# Shaping a minibinder against archaeal MobA

The target is MobA, an archaeal molybdopterin-guanine dinucleotide biosynthesis protein.

Target sequence: MQFSVIILAGGRASRFGSDKLLYEYRGKSMLEMVAEAAVKSGADETIMTVKELKEGYDRIAKRLGIKVVRDSLKEFTPLAGLCGGAEAAKSPNVIVISGDSPLVSPDFFRTMNSYLEKIYADAAVPLWPDGRVEVIHAGYRKEPLLDACGKMIKAGDYEVKRVLLYIKSVYLVPVEQVDKNSLIDVDSHDDLKNLDP

The site lies toward its C-terminal end and combines helix, strand and loop residues. The binder is a helical, 79-residue miniprotein.

Starting sequence: MDYEKKLKILKEAIKIMKKLAKKNPSFEFLSLLVKAQFEYFKEEFKKDPSEEAFKYLESTSVWYFAFIEYIKKRIEKKQ

This is the structural model for those sequences.
């Protein structure tokens, strides 16, 4: 059961939300909550991808023993963190989460990895009943993901959802079969204050 | 021959997803996804496909069959 966790902390959040991801509520930031859940999952490693290095990211990484990777693409897209994190990952499976999903449980990571292990599929991706998919709250086999990344970058295709179009086999997991709270993005301080215990 | 039957299942899935996407645009991405997977497998089977390629095609076709049943049940329950 070998997997790496990739926490995306460099995409849209860096435009408005390096402060959002690092803003502390009840003594912890959202990014800290996500990183702690990732470490508690029992992953072989946890990787945090950032657009710019900052003391706040470095402090979290040192406390939790996780690796920080700077996005390698110039383009401002979650694809940069997804691909750069996958390049840095040592495990054959990678489980991806957004840095603004503070309700993520350690079980989410293990659940997504279990789908990759049990299913002949290169990706395991949550599916909402209205057809929406969650590509940055998902599991991927590393090598197919890296192949998809290479093809996308060569084609100039930087929309992260489209990564699934470059992957041979995708298993869509109904959201009822994952911890739905793990999929909740928090966009503001008010949203964080309204989270139930 | 068996792979041809599996590809036919994916072709049927494409037709169903296109109908869903016409009724509800939120399914447009899934319509693109199943088509992309079909084209990928079709390309693989122009070559000398590996046993792994057969396994992926089988699991993918089974998945789309189950997914369509899932969507039908969700629609029926809301009526």
């Amino acid at each position: 059961m070998q997997f790496s966790v990739i926490i995306l902390a460099g995409g849209r959040a860096s435009r408005f939300g390096s402060d959002k991801l690092l803003y502390e509520y009840r003594g912890k930031s959202m990014l800290e909550m996500v990183a702690e859940a990732a470490v508690k999952s029992g992953a072989d490693e946890t990787i945090m991808t950032v657009k710019e290095l900052k003391e706040g990211y470095d402090r979290i990484a040192k406390r939790l023993g996780i690796k920080v990777v700077r996005d390698s693409l110039k383009e401002f897209t979650p694809l940069a963190g997804l691909c750069g994190g996958a390049e840095a990952a040592k495990s054959p499976n990678v489980i991806v989460i957004s840095g603004d999903s503070p309700l993520v449980s350690p079980d989410f990571f293990r659940t997504m990895n279990s789908y990759l292990e049990k299913i002949y599929a290169d990706a395991a991706v949550p599916l909402w009943p209205d057809g929406r998919v969650e590509v940055i709250h998902a599991g991927y086999r590393k090598e197919p993901l890296l192949d998809a990344c290479g093809k996308m970058i060569k084609a100039g295709d930087y929309e992260v959802k489209r990564v699934l179009l470059y992957i041979k086999s995708v298993y869509l997991v109904p959201v009822e079969q994952v911890d739905k709270n793990s999929l909740i993005d928090v966009d503001s301080h008010d949203d964080l204050k309204n989270l139930d215990p | 021959m068996d792979y041809e039957k599996k590809l036919k299942i994916l072709k049927e899935a494409i037709k169903i997803m296109k109908k869903l996407a016409k009724k509800n645009p939120s399914f447009e991405f899934l319509s693109l996804l199943v088509k992309a997977q079909f084209e990928y497998f079709k390309e693989e089977f122009k070559k000398d496909p590996s046993e792994e390629a057969f396994k992926y095609l089988e699991s993918t076709s089974v998945w789309y069959f189950a997914f369509i049943e899932y969507i039908k049940k969700r629609i029926e329950k809301k009526q």

All structures and binding outcomes here are computed rather than measured. Each variant is made from, and compared with, the baseline, meaning the best design so far. Residues numbered below 80 are the binder's, and those above 100 are the target's.

## 1. S26D + L33Q

Q: How would you categorise the predicted effect of S26D + L33Q?

A: Strongly affinity-reducing, with no reliable pose. In the baseline, loop residue Ser26 hydrogen-bonds to the backbone of target Asp130, while Leu33 in helix 2 rests on Leu164, Leu165, Val170 and Leu172. Placing an acid near Asp130 or a polar amide against that oily patch could each be responsible.

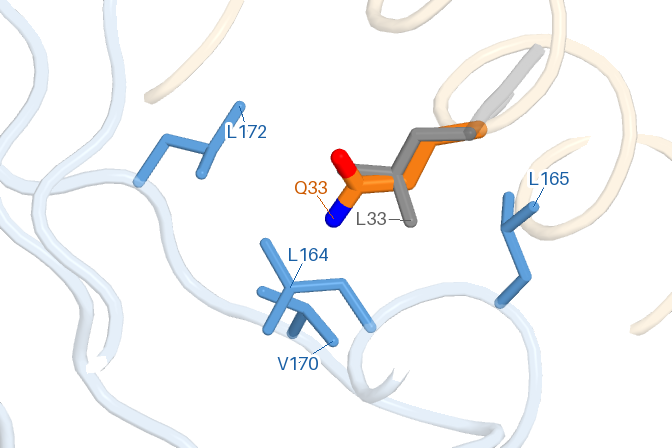
L33Q beside target Leu164, Leu165, Val170 and Leu172, with the old side chain gray, the new one orange and target residues blue. These views use one predicted model apiece and draw its polar contacts as dashes; the description keeps to bonds found in a majority of the models.

## 2. F27L + F29V + S59E

Q: What happens to binding in the F27L + F29V + S59E variant?

A: It likely drops sharply, and no convincing complex forms. Phe27 normally covers target Asp130 and Gly131, and Phe29 spans Val133, Lys161, Arg162, Leu164 and Leu165. Smaller side chains may leave gaps, though the new charge at position 59, previously without steady contact, could also matter.

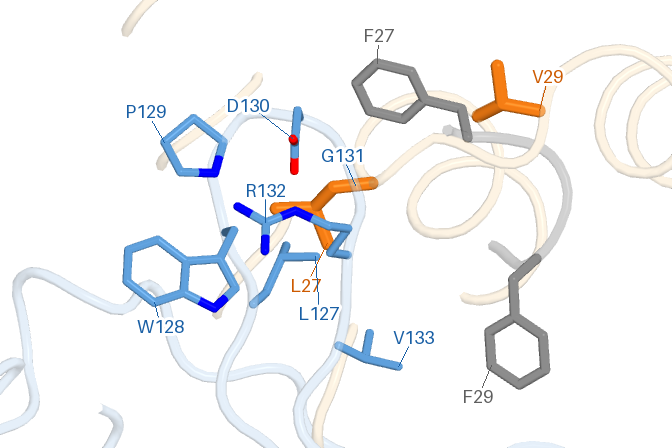
F27L and F29V, laid onto the earlier pose, near target Asp130, Gly131 and Val133.

## 3. F41E

Q: How would you describe the impact of F41E on binding?

A: Negligible, most likely. Neither side chain steadily engages the target from this helix 2 position. Nearby Gln37 gains contacts with Ile167 and Val170, but the baseline stays.

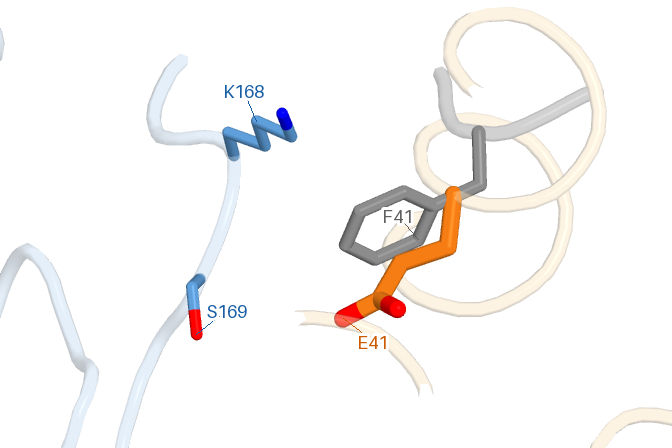
F41E near target Lys168 and Ser169.

## 4. L32Y + A36L + F41Y

Q: Does L32Y + A36L + F41Y gain or lose affinity?

A: It is predicted to lose a great deal, leaving no dependable pose. Leu32 only grazes target Leu165, and Ala36 and Phe41 have no steady partners. Added bulk may crowd helix 2 against the target, but no single swap can be blamed.

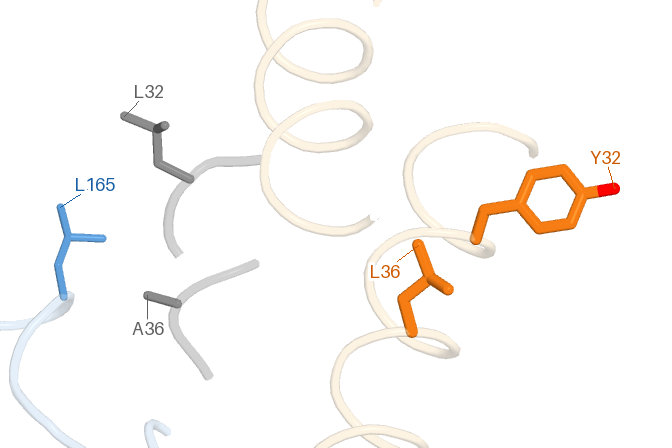
L32Y and A36L, laid onto the earlier pose, beside target Leu165.

## 5. F27Y

Q: Which category does F27Y fall into?

A: Affinity-neutral, by prediction. Tyrosine keeps the ring against target Asp130 and Gly131 and adds a hydrogen bond to the Pro129 backbone. That bond may merely repay the cost of taking the hydroxyl out of water. The swap is set aside.

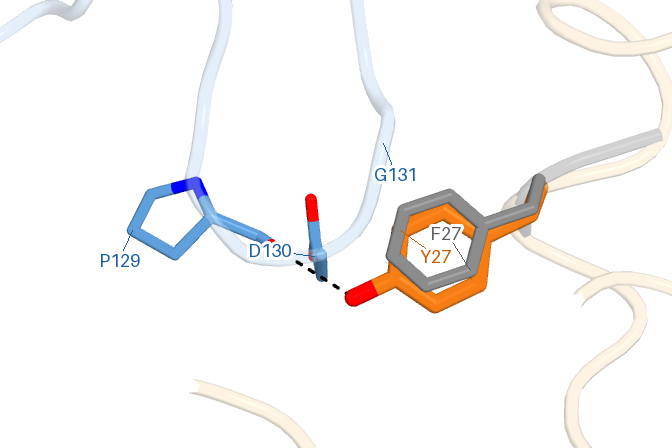
F27Y beside target Pro129, Asp130 and Gly131.

## 6. Q37M

Q: What does Q37M do to binding?

A: It likely weakens it greatly, and the pose becomes uncertain. Gln37 only brushes target Lys168 and Val170, so its contacts do not explain the loss. A long nonpolar side chain may fit poorly here.

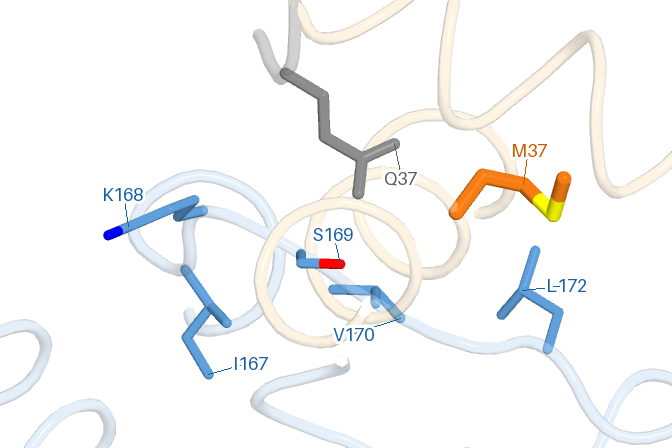
Q37M, laid onto the earlier pose, near target Lys168, Ser169 and Val170.

## 7. R74Y

Q: What impact does R74Y have on binding?

A: Positive, most likely, so this becomes the baseline. Both side chains reach from helix 3 to target Pro129, but a flat aromatic ring may suit proline better than flexible arginine does. Tyr70 also gains packing against Leu127 and Glu176, and Gln37 against Ser169.

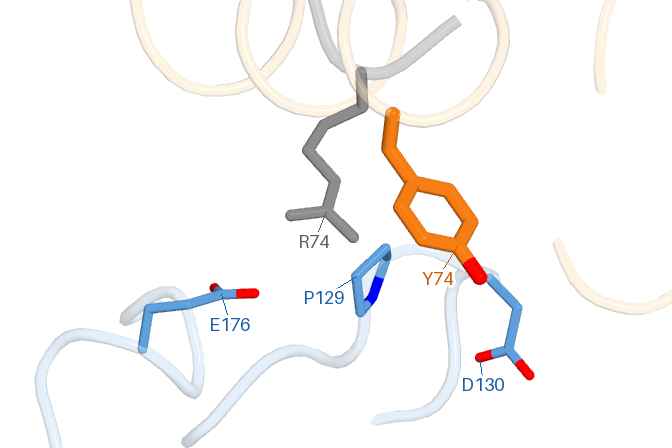
R74Y near target Pro129, Asp130 and Glu176.

## 8. A36G + K55L + Y70W

Q: Does A36G + K55L + Y70W gain or lose affinity against the baseline?

A: It loses predicted affinity. Leu55 still meets target Tyr120, and Trp70 keeps tyrosine's partners, including the Glu176 hydrogen bond. Gly36, however, gives up a faint touch on Leu165, while Ser26 loses its bond to Asp130 and Phe29 leaves Val133. Glycine might loosen helix 2, though its effect is not isolated.

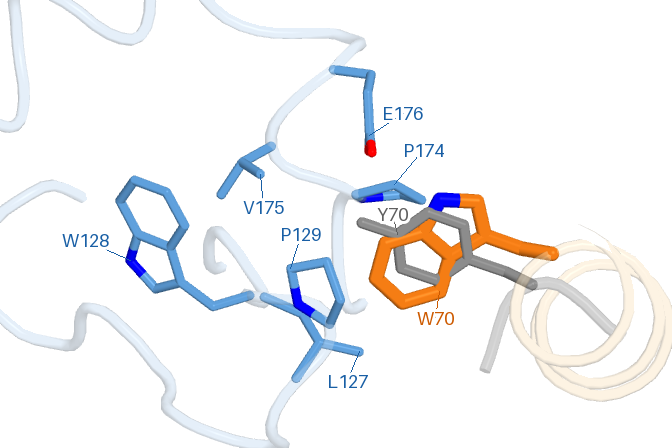
Y70W beside target Leu127, Pro129, Pro174 and Glu176.

## 9. A36S + E44D

Q: How would you categorise A36S + E44D?

A: Affinity-enhancing in the prediction, and both swaps carry forward. Where alanine only skims target Leu165, Ser36 nestles against it and hydrogen-bonds to its backbone. Asp44 forms a salt bridge with Lys168 that the longer glutamate lacks. Tyr40 also gains a bond to the Leu165 backbone. Together these plausibly anchor helix 2, outweighing a few contacts lost by Phe29 and Tyr56.

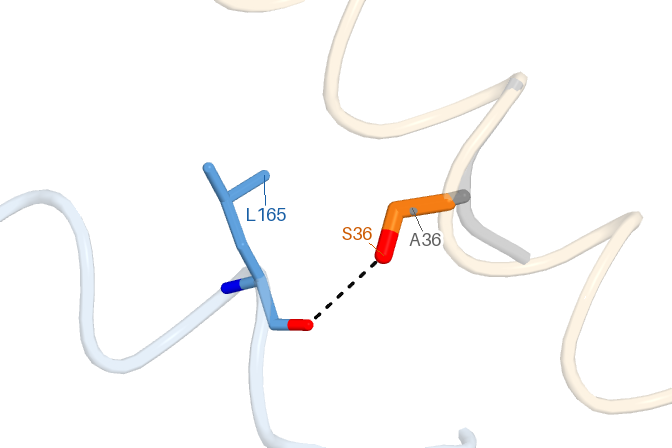
A36S beside target Leu165.

## 10. Y70Q

Q: What happens to binding with Y70Q?

A: It likely goes down. Tyr70 lies against target Leu127, Pro129, Pro174 and Glu176, hydrogen-bonding to Glu176 and the Leu127 backbone. Glutamine scarcely reaches Pro174, suggesting that this spot needs a broad ring.

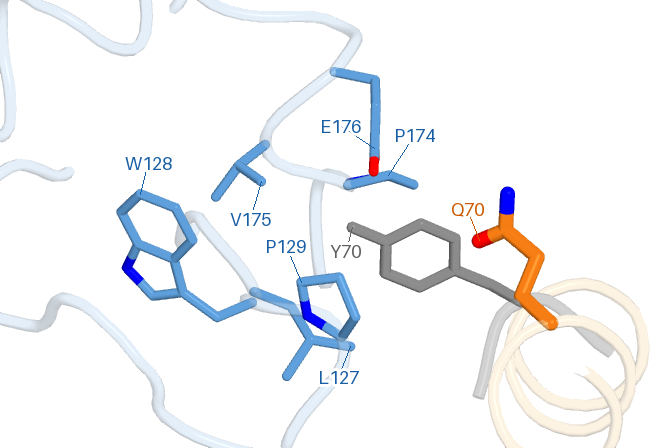
Y70Q near target Leu127, Pro129, Pro174 and Glu176.

## 11. K78N

Q: How would you describe the impact of K78N on binding?

A: Most likely negligible. At the end of helix 3, neither residue makes steady contact with the target. The baseline keeps lysine.

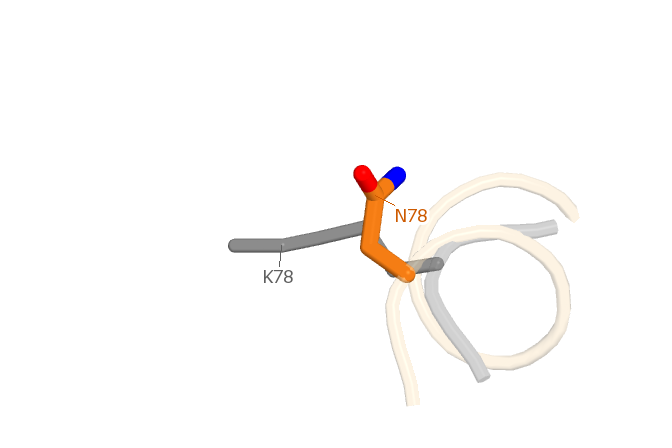
K78N, with no target residue close enough to draw.

## 12. F27Y + Q37A + W63L

Q: Does F27Y + Q37A + W63L gain or lose affinity?

A: It is predicted to gain, and all three swaps enter the baseline. Tyr27 again bonds to the target's Pro129 backbone. Ala37 surrenders glutamine's contacts with Ser169 and Val170. Leu63 keeps tryptophan's partner Tyr171 but trades Val170 for Ile119, and Ser59 gains a bond to the Tyr120 backbone. Since F27Y alone looks neutral, the smaller side chains may help by letting the helices settle.

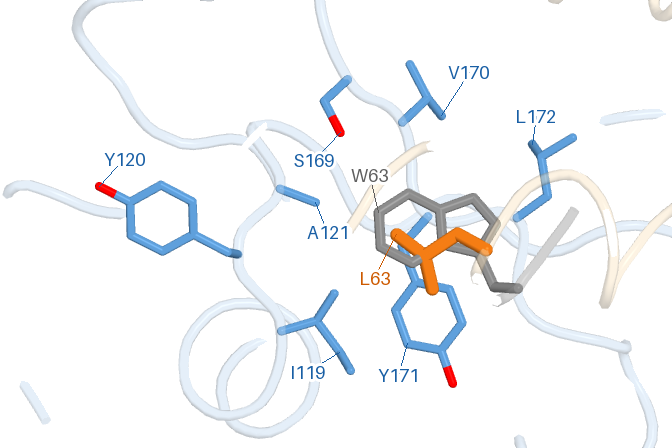
W63L near target Ile119, Val170 and Tyr171.

## 13. Y64H

Q: Which category fits Y64H?

A: Strongly affinity-reducing, as modelled. Tyr64 in helix 3 hydrogen-bonds to the backbone of target Val170, which the shorter histidine probably cannot reach. Ser36 and Tyr40 also lose contacts around Leu165, so this tyrosine may steady both helices.

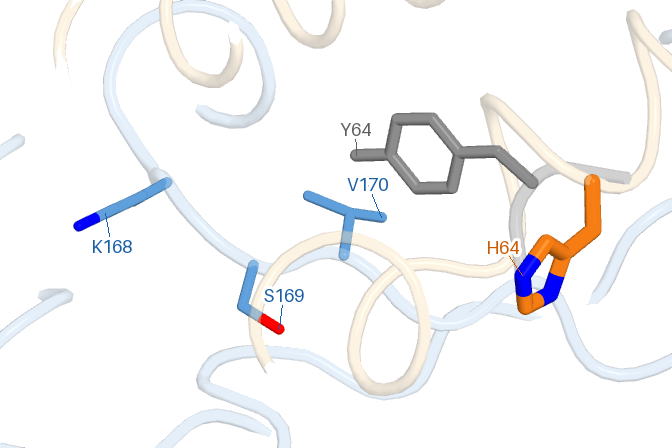
Y64H near target Lys168, Ser169 and Val170.

## 14. L10K + F41L

Q: What happens to binding in the L10K + F41L variant?

A: It likely falls steeply, with no trustworthy pose. Phe41 now leans on target Lys168, a contact leucine may not reproduce. Leu10 in helix 1 has no steady target partner, but a charge there could disturb the binder's fold. The two effects cannot be separated.

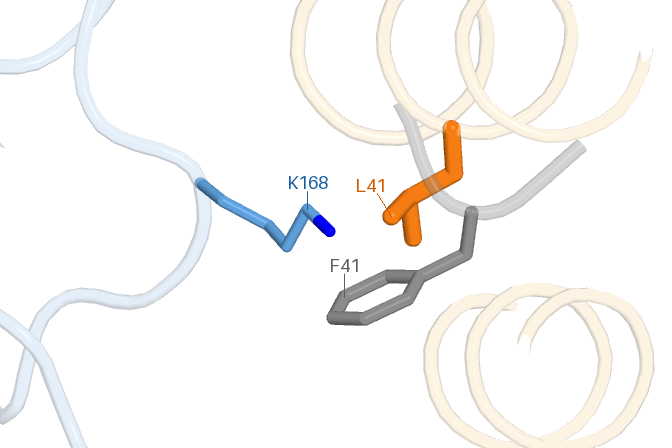
F41L, laid onto the earlier pose, beside target Lys168.

## 15. Y40R + Y64K

Q: What impact does Y40R + Y64K have on binding?

A: Very negative, most likely. Arg40 retains tyrosine's bond to target Leu165 and contact with Lys168 but loses Tyr166. Lys64, like histidine, misses Val170. The binder shifts, pulling Leu30 off Leu127 and Leu33 off Leu172. Losing Tyr64 may suffice, though extra positive charge near Lys168 could contribute.

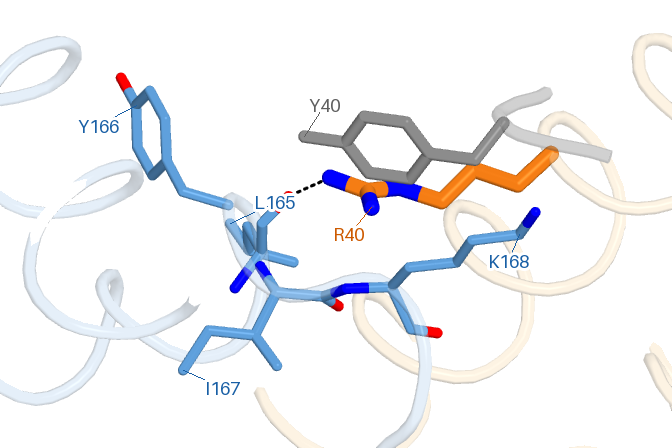
Y40R beside target Leu165, Tyr166 and Lys168.

## 16. S59A

Q: Does S59A gain or lose affinity?

A: It is expected to lose heavily, and no reliable pose remains. Ser59 sits against target Tyr120 and hydrogen-bonds to its backbone. Alanine lacks only the hydroxyl, suggesting that this bond helps position helix 3 in the current baseline.

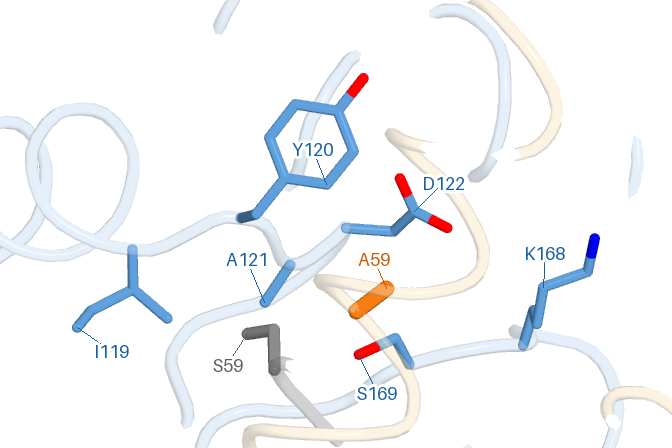
S59A, laid onto the earlier pose, near target Ile119, Tyr120 and Ala121.

## 17. L30A + K55R

Q: How would you categorise L30A + K55R?

A: Predicted to be strongly affinity-reducing, without a credible pose. Leu30 meets target Leu127, and Lys55 lies along Tyr120. Arginine preserves the charge, whereas alanine removes hydrophobic bulk, making L30A the likelier but unproven cause.

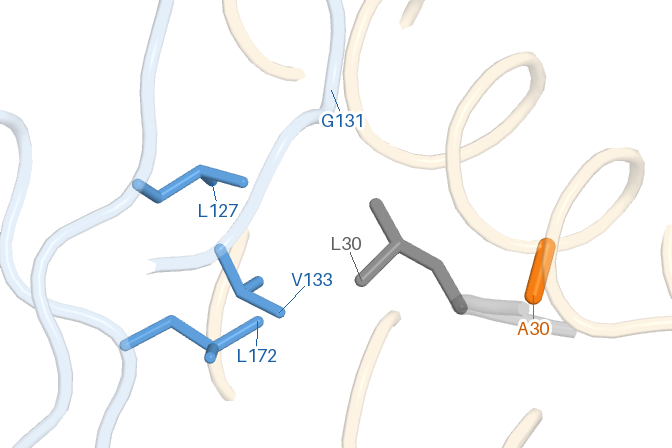
L30A near target Leu127, Val133 and Leu172.

## 18. L32M

Q: What does L32M do to binding?

A: Binding likely stays put. Methionine turns a glancing touch on target Leu165 into fuller packing, apparently too peripheral to matter. Leucine remains.

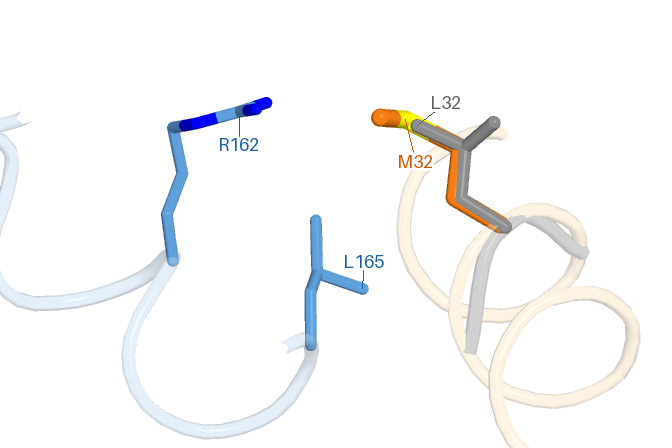
L32M near target Arg162 and Leu165.

## The resulting design

The best design overall is variant 12, which carries F27Y + A36S + Q37A + E44D + W63L + R74Y. It is predicted to bind far better than the start, with a confidently modelled interface.

Final sequence: MDYEKKLKILKEAIKIMKKLAKKNPSYEFLSLLVKSAFEYFKEDFKKDPSEEAFKYLESTSVLYFAFIEYIKKYIEKKQ

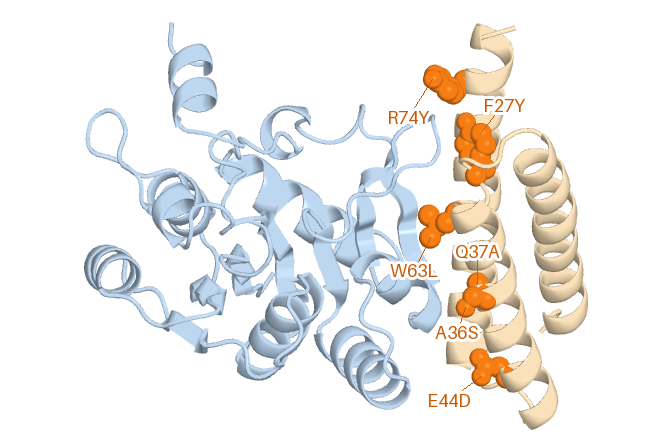
The final complex, with the target pale blue, the binder pale orange and side chains that differ from the start as orange spheres.

## What this target wants

The predictions favor a hydrophobic centre, with binder Phe29, Leu30, Leu33 and Phe67 covering target Leu127, Val133, Leu164, Leu165 and Leu172. Aromatic rings at positions 27, 70 and 74 suit the loop around Pro129.

They also favor precisely placed hydroxyls that reach the target's backbone: Ser59 to Tyr120, Tyr64 to Val170, and Ser36 and Tyr40 to Leu165. Single swaps give the clearest support for Ser59, Tyr64, Tyr70 and Tyr74. Asp44 opposite Lys168, and the compact Ala37 and Leu63, are supported only in combinations.

The predictions argue against removing those hydroxyls, replacing the ring at 70 with glutamine, or putting methionine at 37. Less certainly, they discourage shrinking the central hydrophobic residues, making them polar, or adding bulk at 36.